A phenylalanine on one strand of the target marked the spot where the nanobody's framework and CDR2 met it, beside an acidic surface that faced the binder's arginine-rich loops. The target was a lipocalin family protein from Elizabethkingia anophelis.

Target sequence: MTGTWKIVKTEIVSGKDKQKVLETKIPNDCEKKSTFEYTADGKYNILQYDYFNGACNIDEQSSISYTYNSTTKKLTIKYSEAEVYEANVEQLTKNKLQALGEYDGDYDKDGTKDYERIYLER

Starting nanobody: QVQLVESGGGLVQPGGSLRLSCAASGSNVFFLRMGWYRQAPGEQRESVASMRRFGGTNYADSVKGRFTISRDNAKNTVALQMNSLKPEDTAVYYCHARRGRGPTKRDYWGQGTQVTVSS

This is the structural model for those sequences.
Amino acid sequence: MTGTWKIVKTEIVSGKDKQKVLETKIPNDCEKKSTFEYTADGKYNILQYDYFNGACNIDEQSSISYTYNSTTKKLTIKYSEAEVYEANVEQLTKNKLQALGEYDGDYDKDGTKDYERIYLER
Amino acid sequence: QVQLVESGGGLVQPGGSLRLSCAASGSNVFFLRMGWYRQAPGEQRESVASMRRFGGTNYADSVKGRFTISRDNAKNTVALQMNSLKPEDTAVYYCHARRGRGPTKRDYWGQGTQVTVSS
């Protein structure tokens, strides 16, 4: 898992079955500059870009803690004791990382929160 | 789910000051990218100020030096201090929060508060 990754696409996936793709989203030219680094000492380094009034600016720059359990495939990103993001790692190779995490929304309005599937490459 | 409620809008004379406040719930403002947007009648919504997760700010050129975004993590609020107001600043002002990463990041909006700068 350690290394510097870029998001190549994301999907919104139905919360009912965790399989039905509701929408696929591709990073814009500014978002493509973003990097997400996992370090051997347990740091998750985010450098995220997005547009601000038509100019490409840093949207987030942070270093926070993570853990990955390779047996359970659980990725945990700890923003604070009260704010934790969890994802299931579905694929991890030398150059591909695919993870399914909870999406804070009900995109298909079916009463169940949906998931986001994030595809990263290096 | 993040919820946002703005307050502090109103009518003010040119050259005056106003302070907008945004109360957040559902997440801590320190861990969100927060911002203020505005929309005048017949115009597109534009970014006024933003504050990145863990700090760092951006301002639209038209407000730089006059407006200041700040947050209070204990109260879970974000504020926009608006000084040297001009009639051109007249708009509905919206609090904005962003959660997540990449193209599936979520945007959350308040209902807006009217700011009118008029003599």
């Amino acid at each position: 898992m350690t290394g510097t990754w870029k998001i190549v696409k994301t999907e919104i996936v139905s919360g009912k079955d965790k399989q039905k793709v509701l929408e696929t989203k591709i990073p814009n030219d500014c978002e493509k500059k973003s990097t997400f680094e996992y370090t051997a000492d347990g740091k998750y380094n985010i450098l995220q870009y997005d547009y601000f009034n038509g100019a490409c600016n840093i949207d987030e720059q942070s270093s926070i803690s993570y853990t990955y359990n390779s047996t359970t495939k659980k990725l945990t990103i700890k923003y604070s004791e009260a704010e934790v993001y969890e994802a299931n790692v579905e694929q991890l190779t030398k150059n591909k990382l695919q993870a399914l995490g909870e999406y804070d929304g009900d995109y298909d309005k079916d009463g169940t929160k949906d998931y986001e599937r994030i595809y990263l490459e290096r | 789910q993040v919820q946002l409620v703005e307050s502090g809008g109103g009518l003010v004379q040119p050259g005056g000051s106003l302070r907008l406040s945004c109360a957040a719930s559902g997440s801590n403002v320190f861990f969100l990218r927060m911002g203020w947007y505005r929309q005048a009648p017949g115009e597109q919504r534009e970014s006024v100020a933003s504050m990145r997760r863990f700090g760092g700010t951006n301002y639209a050129d038209s407000v730089k030096g006059r407006f200041t975004i700040s947050r209070d993590n204990a109260k879970n609020t974000v504020a926009l201090q608006m000084n040297s107001l001009k009639p051109e600043d007249t708009a509905v002002y919206y609090c904005h929060a962003r959660r997540g990463r990449g193209p599936t990041k979520r945007d959350y909006w308040g209902q807006g508060t009217q700011v009118t700068v008029s003599s």

Every structure and every effect on binding described here was computed, and none was measured. Numbering runs sequentially along each chain and follows no antibody scheme. Mutations always refer to the binder, and each variant was built on and compared with the working design, the best one so far.

The first variant was R52K+R53L+R106E. In CDR2, R52 lay along target I58, D59 and E60, while R53 formed a salt bridge with target E60 and touched Y79. In CDR3, R106 met target Y103 and the D104 backbone. With these mutations, predicted binding came out far weaker. No reliable pose emerged, but losing positive charge and adding a carboxylate plausibly suited this acidic site poorly.

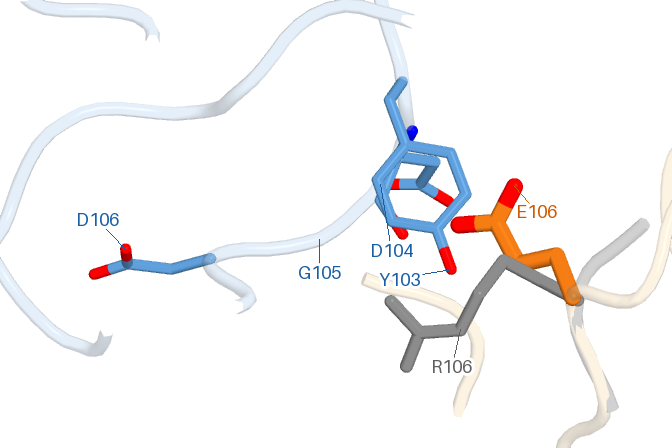
R106E, laid onto the earlier pose near target Y103, D104 and D106, with the old side chain gray, the new one orange and target residues blue. In every panel, a dashed line is a polar contact in that particular model; the description keeps to bonds found in a majority of the models.

R33T+Y108N replaced a CDR1 arginine paired with target D59 and a CDR3 tyrosine hydrogen-bonded to target D104. The computed verdict was strongly unfavorable. Again the binder could not be placed with confidence. Both replacements were shorter and may have fallen short of the aspartates.

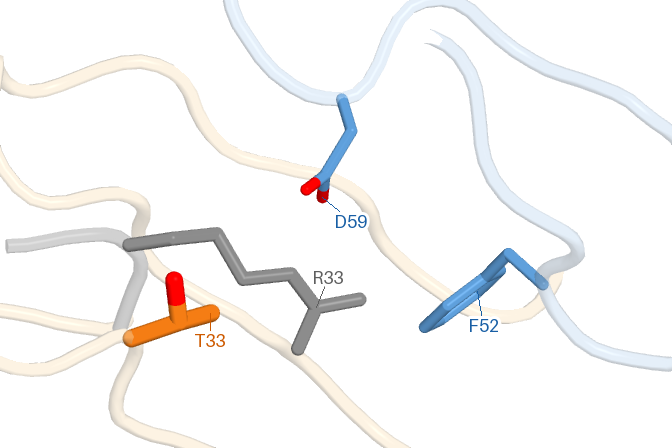
R33T beside target F52 and D59.

Next came F30Y+S50I+G100L. F30 in CDR1 had no lasting contact, S50 in CDR2 rested on target F52, and G100 in CDR3 grazed target Q48. The prediction, in short, was better binding, and this became the working design. Y30 still had no steady partner, I50 stayed against F52, and L100 reached target E60. Binder R101 also gained a salt bridge to target E83. Added nonpolar surface at positions 50 and 100 may have improved the fit, though neither mutation was tested alone.

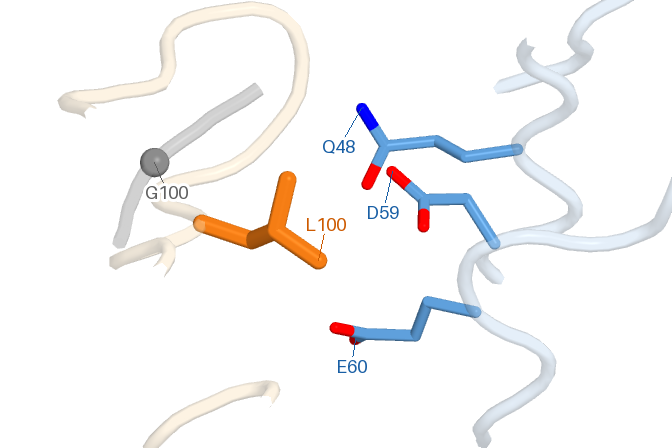
G100L near target Q48, D59 and E60.

R98Y+G102Y altered CDR3, where R98 bridged target D50 and D59 and the G102 backbone hydrogen-bonded to target Q48 and Y79. The modelled hold on the target became much looser. Y102 made new contacts, including target F36, I46 and E60, but Y98 only brushed D50. The extra packing apparently could not make up for the lost salt bridges.

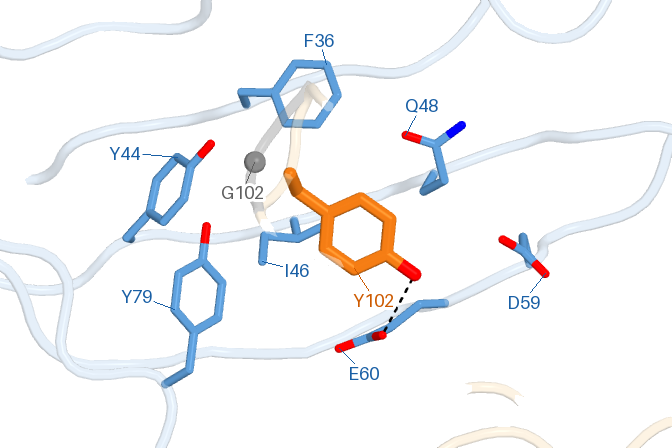
G102Y among target F36, Y44, I46, Q48, E60 and Y79.

Y59F+R98Y paired the same replacement of the bridging arginine with a change at CDR2's Y59, which skimmed target F52. These mutations severely compromised predicted affinity. F59 sat much as the tyrosine had, whereas Y98 made only glancing contact with target Q48 and D59. Two large losses now shared R98Y, suggesting that this pair of aspartates needed a positive partner.

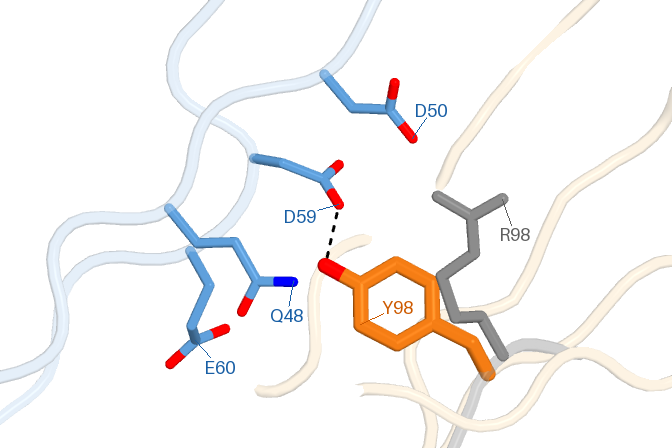
R98Y near target Q48, D50 and D59.

In F31Y+T104S, the CDR1 phenylalanine had leaned on target S80 and E83, and the CDR3 threonine had touched target T10 and I118 while hydrogen-bonding to E116. Predicted binding came out stronger, and both mutations were carried forward. Y31 remained against S80, and S104 kept the E116 bond and the I118 contact. Binder L100 now also reached target Y79. Dropping a methyl group while keeping the hydroxyl may have let CDR3 settle differently, but the contacts did not clearly explain the gain.

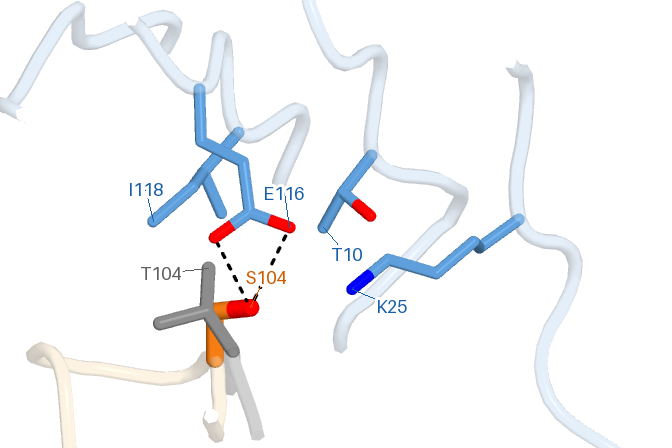
T104S near target T10, K25, E116 and I118.

R53L+G102W changed the arginine paired with target E60 and the glycine whose backbone now bonded to target Y44 and Y79. The computed verdict was unfavorable. W102 kept those bonds and nestled among target F36, Y44, I46 and I64, while L53 held E60 only through its backbone. There seemed to be room for a large ring, but filling it did not offset whatever was lost, most likely the salt bridge.

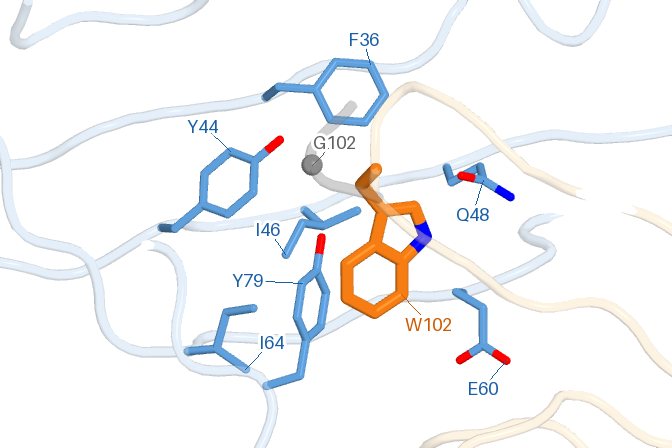
G102W among target F36, Y44, I46, I64 and Y79.

P103V+Y108L involved a CDR3 proline seated against target F36, I118 and L120, and the tyrosine bonded to target D104. The short version was a prediction of worse binding. V103 kept the hydrophobic contacts and added target I7, but L108 had no stable partner, and binder Q1 also let go of D104. The missing hydroxyl was a plausible cause, as was the loss of proline's rigidity.

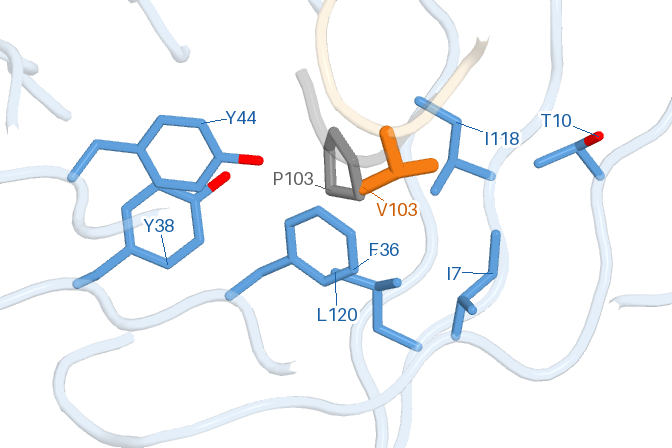
P103V near target I7, F36, I118 and L120.

R33Y+R53H put rings in place of the arginines paired with target D59 and E60. The modelled grip was far looser, and no dependable pose was found. Tyrosine is uncharged and histidine mostly so at neutral pH, so neither was likely to replace a salt bridge.

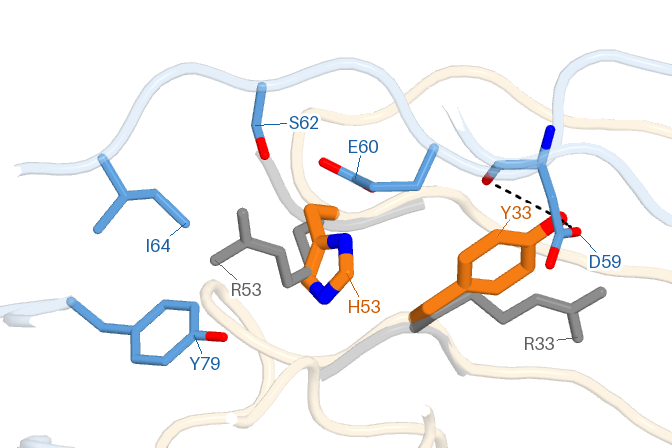
R53H and R33Y near target D59, E60, S62 and Y79.

R53Y+L100H again changed the partner of target E60, along with the leucine lying against target E60 and Y79. The pair compromised predicted affinity. Y53 touched E60 and target S62 without any charge pairing. H100 hydrogen-bonded to target D59 but left Y79. The new polar bond seemed a poor trade for a salt bridge and the leucine's packing.

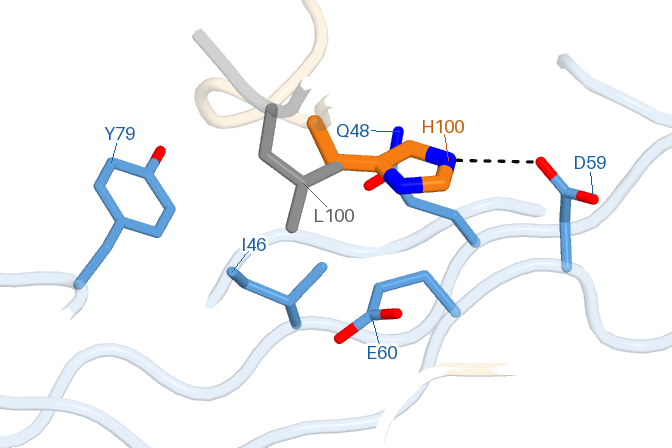
L100H near target Q48, D59, E60 and Y79.

I50Y+N58L+P103H changed the CDR2 residues resting on target F52, plus the proline against target F36, I118 and L120. Predicted binding came out weaker. Y50 and L58 both stayed on F52, and new hydrogen bonds joined Y50 to the target I58 backbone and H103 to target Y38. Elsewhere, binder L100 lost target Y79 and binder S104 lost I118. As both losses also accompanied P103V, the proline may have helped shape the loop.

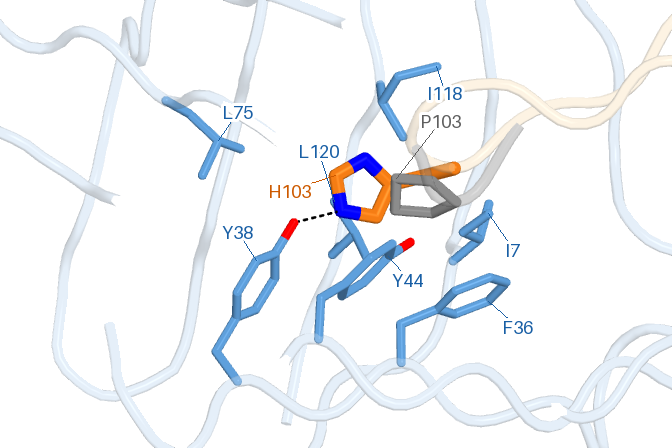
P103H among target I7, F36, Y38, Y44, I118 and L120.

R53K+R101Y replaced the arginine bridging to target E60 and a CDR3 arginine lying against target Y85. The computed verdict was unfavorable. Y101 kept the Y85 contact, and K53 touched E60 but formed no salt bridge. Positive charge alone may not have sufficed at position 53, where arginine offered more reach, although removing the charge at 101 could also have contributed.

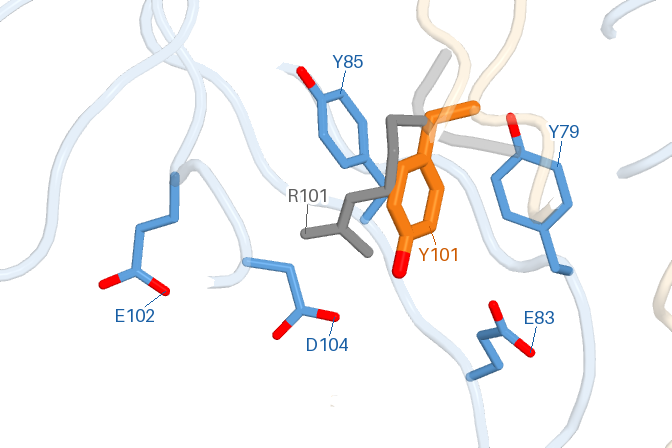
R101Y near target E83, Y85, E102 and D104.

Y59F+R99K combined the tyrosine at the edge of target F52 with a CDR3 arginine bridging target E83 and D104. The prediction amounted to no change, and the working design was retained. K99 preserved both salt bridges, and F59 remained peripheral. Lysine evidently could serve here, and the apparent tolerance of Y59F strengthened the case against R98Y.

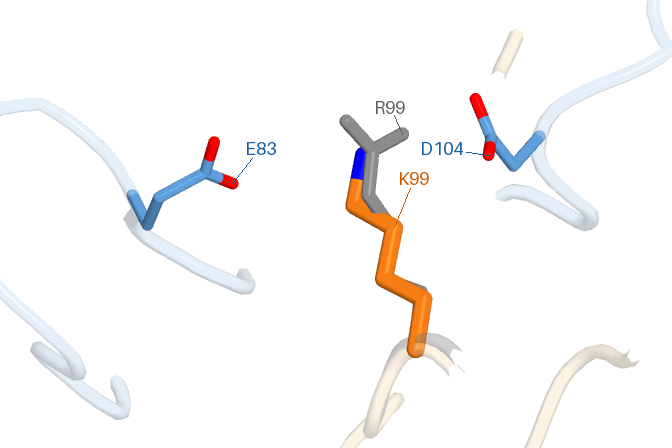
R99K with target E83 and D104.

I50R+N58D+L100G placed charges at the positions touching target F52 and removed the leucine side chain from target E60 and Y79. The modelled hold loosened greatly. R50 found a salt bridge to target D59 and D58 stayed on F52, but G100 only grazed target E83. The pose shifted, and binder R99 lost its bridge to E83. An added charge pair apparently could not replace the nonpolar contacts that had helped seat the binder.

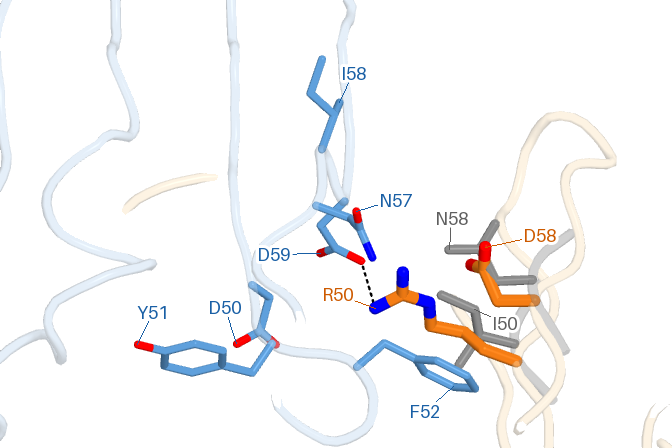
I50R and N58D near target D50, F52, N57 and D59.

Y59F+R98Q+R101E changed the tyrosine skimming target F52, the arginine bridging target D50 and D59, and the arginine against target Y85. The combination reduced predicted affinity. F59 stayed marginal, Q98 scarcely reached D59, and E101 kept Y85 but brought its negative charge close to target D104 and E116. Lost attraction and new repulsion probably both counted.

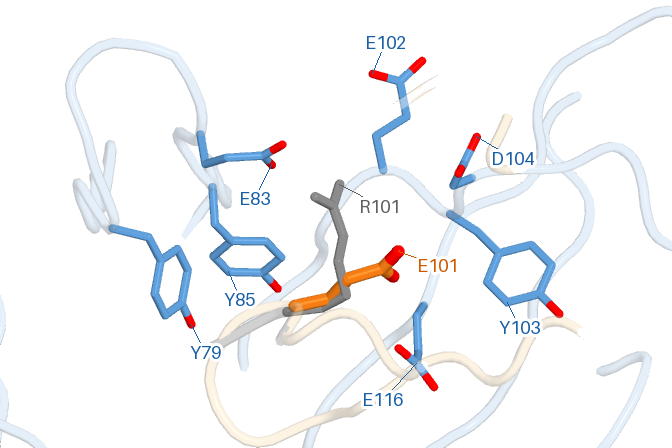
R101E near target Y85, D104 and E116.

R53Y+L100A+S104L replaced the arginine paired with target E60, the leucine against E60 and Y79, and the serine bonded to target E116. Predicted binding came out far weaker. Y53 merely touched E60, A100 reached Y79 through a backbone bond, and L104 lay against target Y85, E116 and I118 with no hydrogen bond. Each gave up an existing interaction, so the losses may have accumulated.

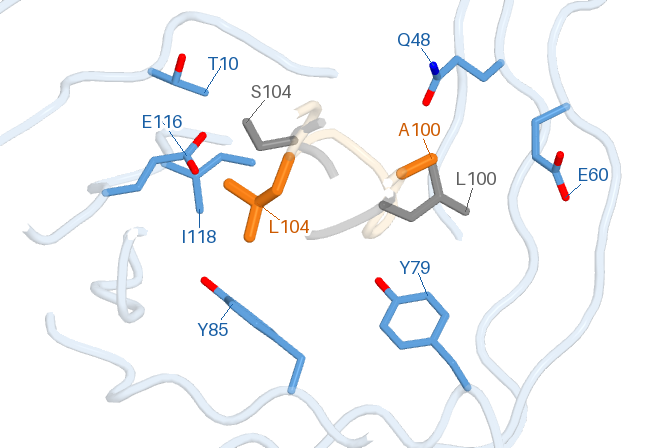
S104L and L100A near target E60, Y79, Y85, E116 and I118.

S27Y+Y31D altered CDR1, where S27 brushed target E83 and Y31 rested on target S80. The computed verdict was favorable, and this became the working design. Y27 made only light contact with target E83 and D104, while D31 hydrogen-bonded to S80 and touched E83. In CDR2, binder R52 gained a bond to the target I58 backbone. The S80 bond may have helped, but a carboxylate beside E83 was not an obvious advantage, and the two mutations could not be separated.

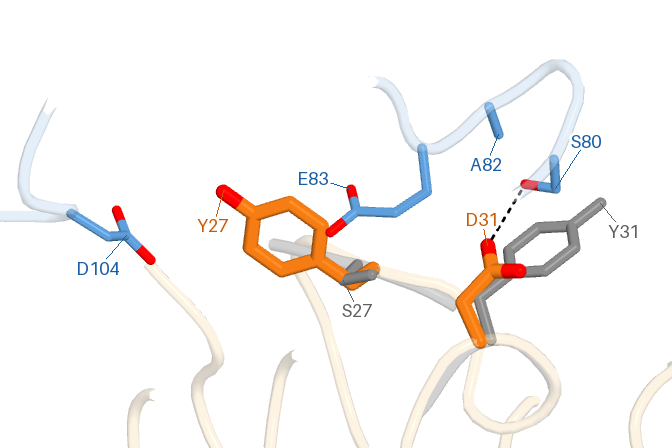
Y31D and S27Y near target S80, E83 and D104.

F54W+R106D changed a CDR2 phenylalanine lying on target E60 and Q61 and the CDR3 arginine that touched and hydrogen-bonded to target Y103. In short, binding was predicted to worsen. W54 lay along target I58, D59 and E60, while D106 hardly reached target Y103 and D104, and binder D31 lost its bond to target S80. As with R106E, an acid near D104 was a likely liability.

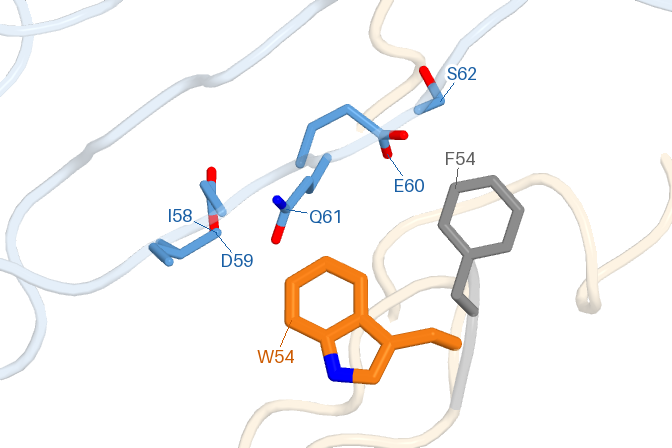
F54W along target I58, D59, E60 and Q61.

The best design overall was therefore the one reached with S27Y+Y31D, carrying S27Y+F30Y+F31D+S50I+G100L+T104S relative to the start. It had a confidently modelled interface and was predicted to bind far better than the starting nanobody.

Final nanobody: QVQLVESGGGLVQPGGSLRLSCAASGYNVYDLRMGWYRQAPGEQRESVAIMRRFGGTNYADSVKGRFTISRDNAKNTVALQMNSLKPEDTAVYYCHARRLRGPSKRDYWGQGTQVTVSS

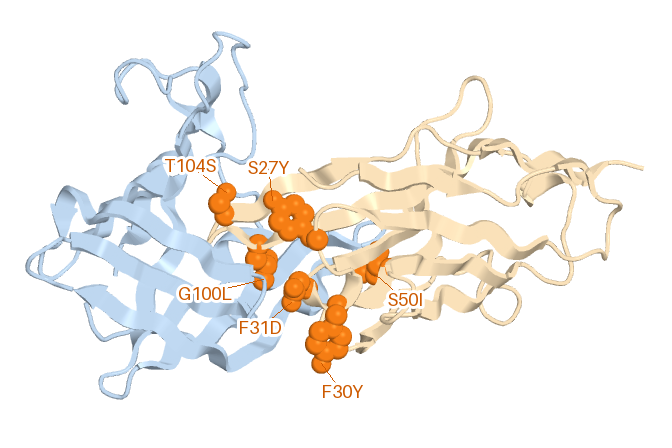
The final complex, with the target pale blue, the binder pale orange and the side chains that differ from the start shown as orange spheres.

For this target, the predictions favored positive side chains facing its acids: binder R33 against D59, R53 against E60, R98 against D50 and D59, and arginine or lysine at 99 against E83 and D104. Binder K105, paired with target E31 and D50, was never varied. Around these charges, they favored moderate nonpolar side chains, with I50 on target F52, L100 against target E60 and Y79, and P103 against target F36, I118 and L120. Hydrogen bonds came from a small hydroxyl at 104 to target E116, tyrosine at 108 to target D104, and aspartate at 31 to target S80.

The predictions disfavored replacing the arginines at 33, 53 or 98, placing acids at 101 or 106, and shrinking the leucine at 100. Larger rings at 102 or 103 added contacts without improving the variants that carried them. Because mutations were always made in groups, these preferences remained inferences, firmest where several variants agreed, as they did for keeping R53 and R98.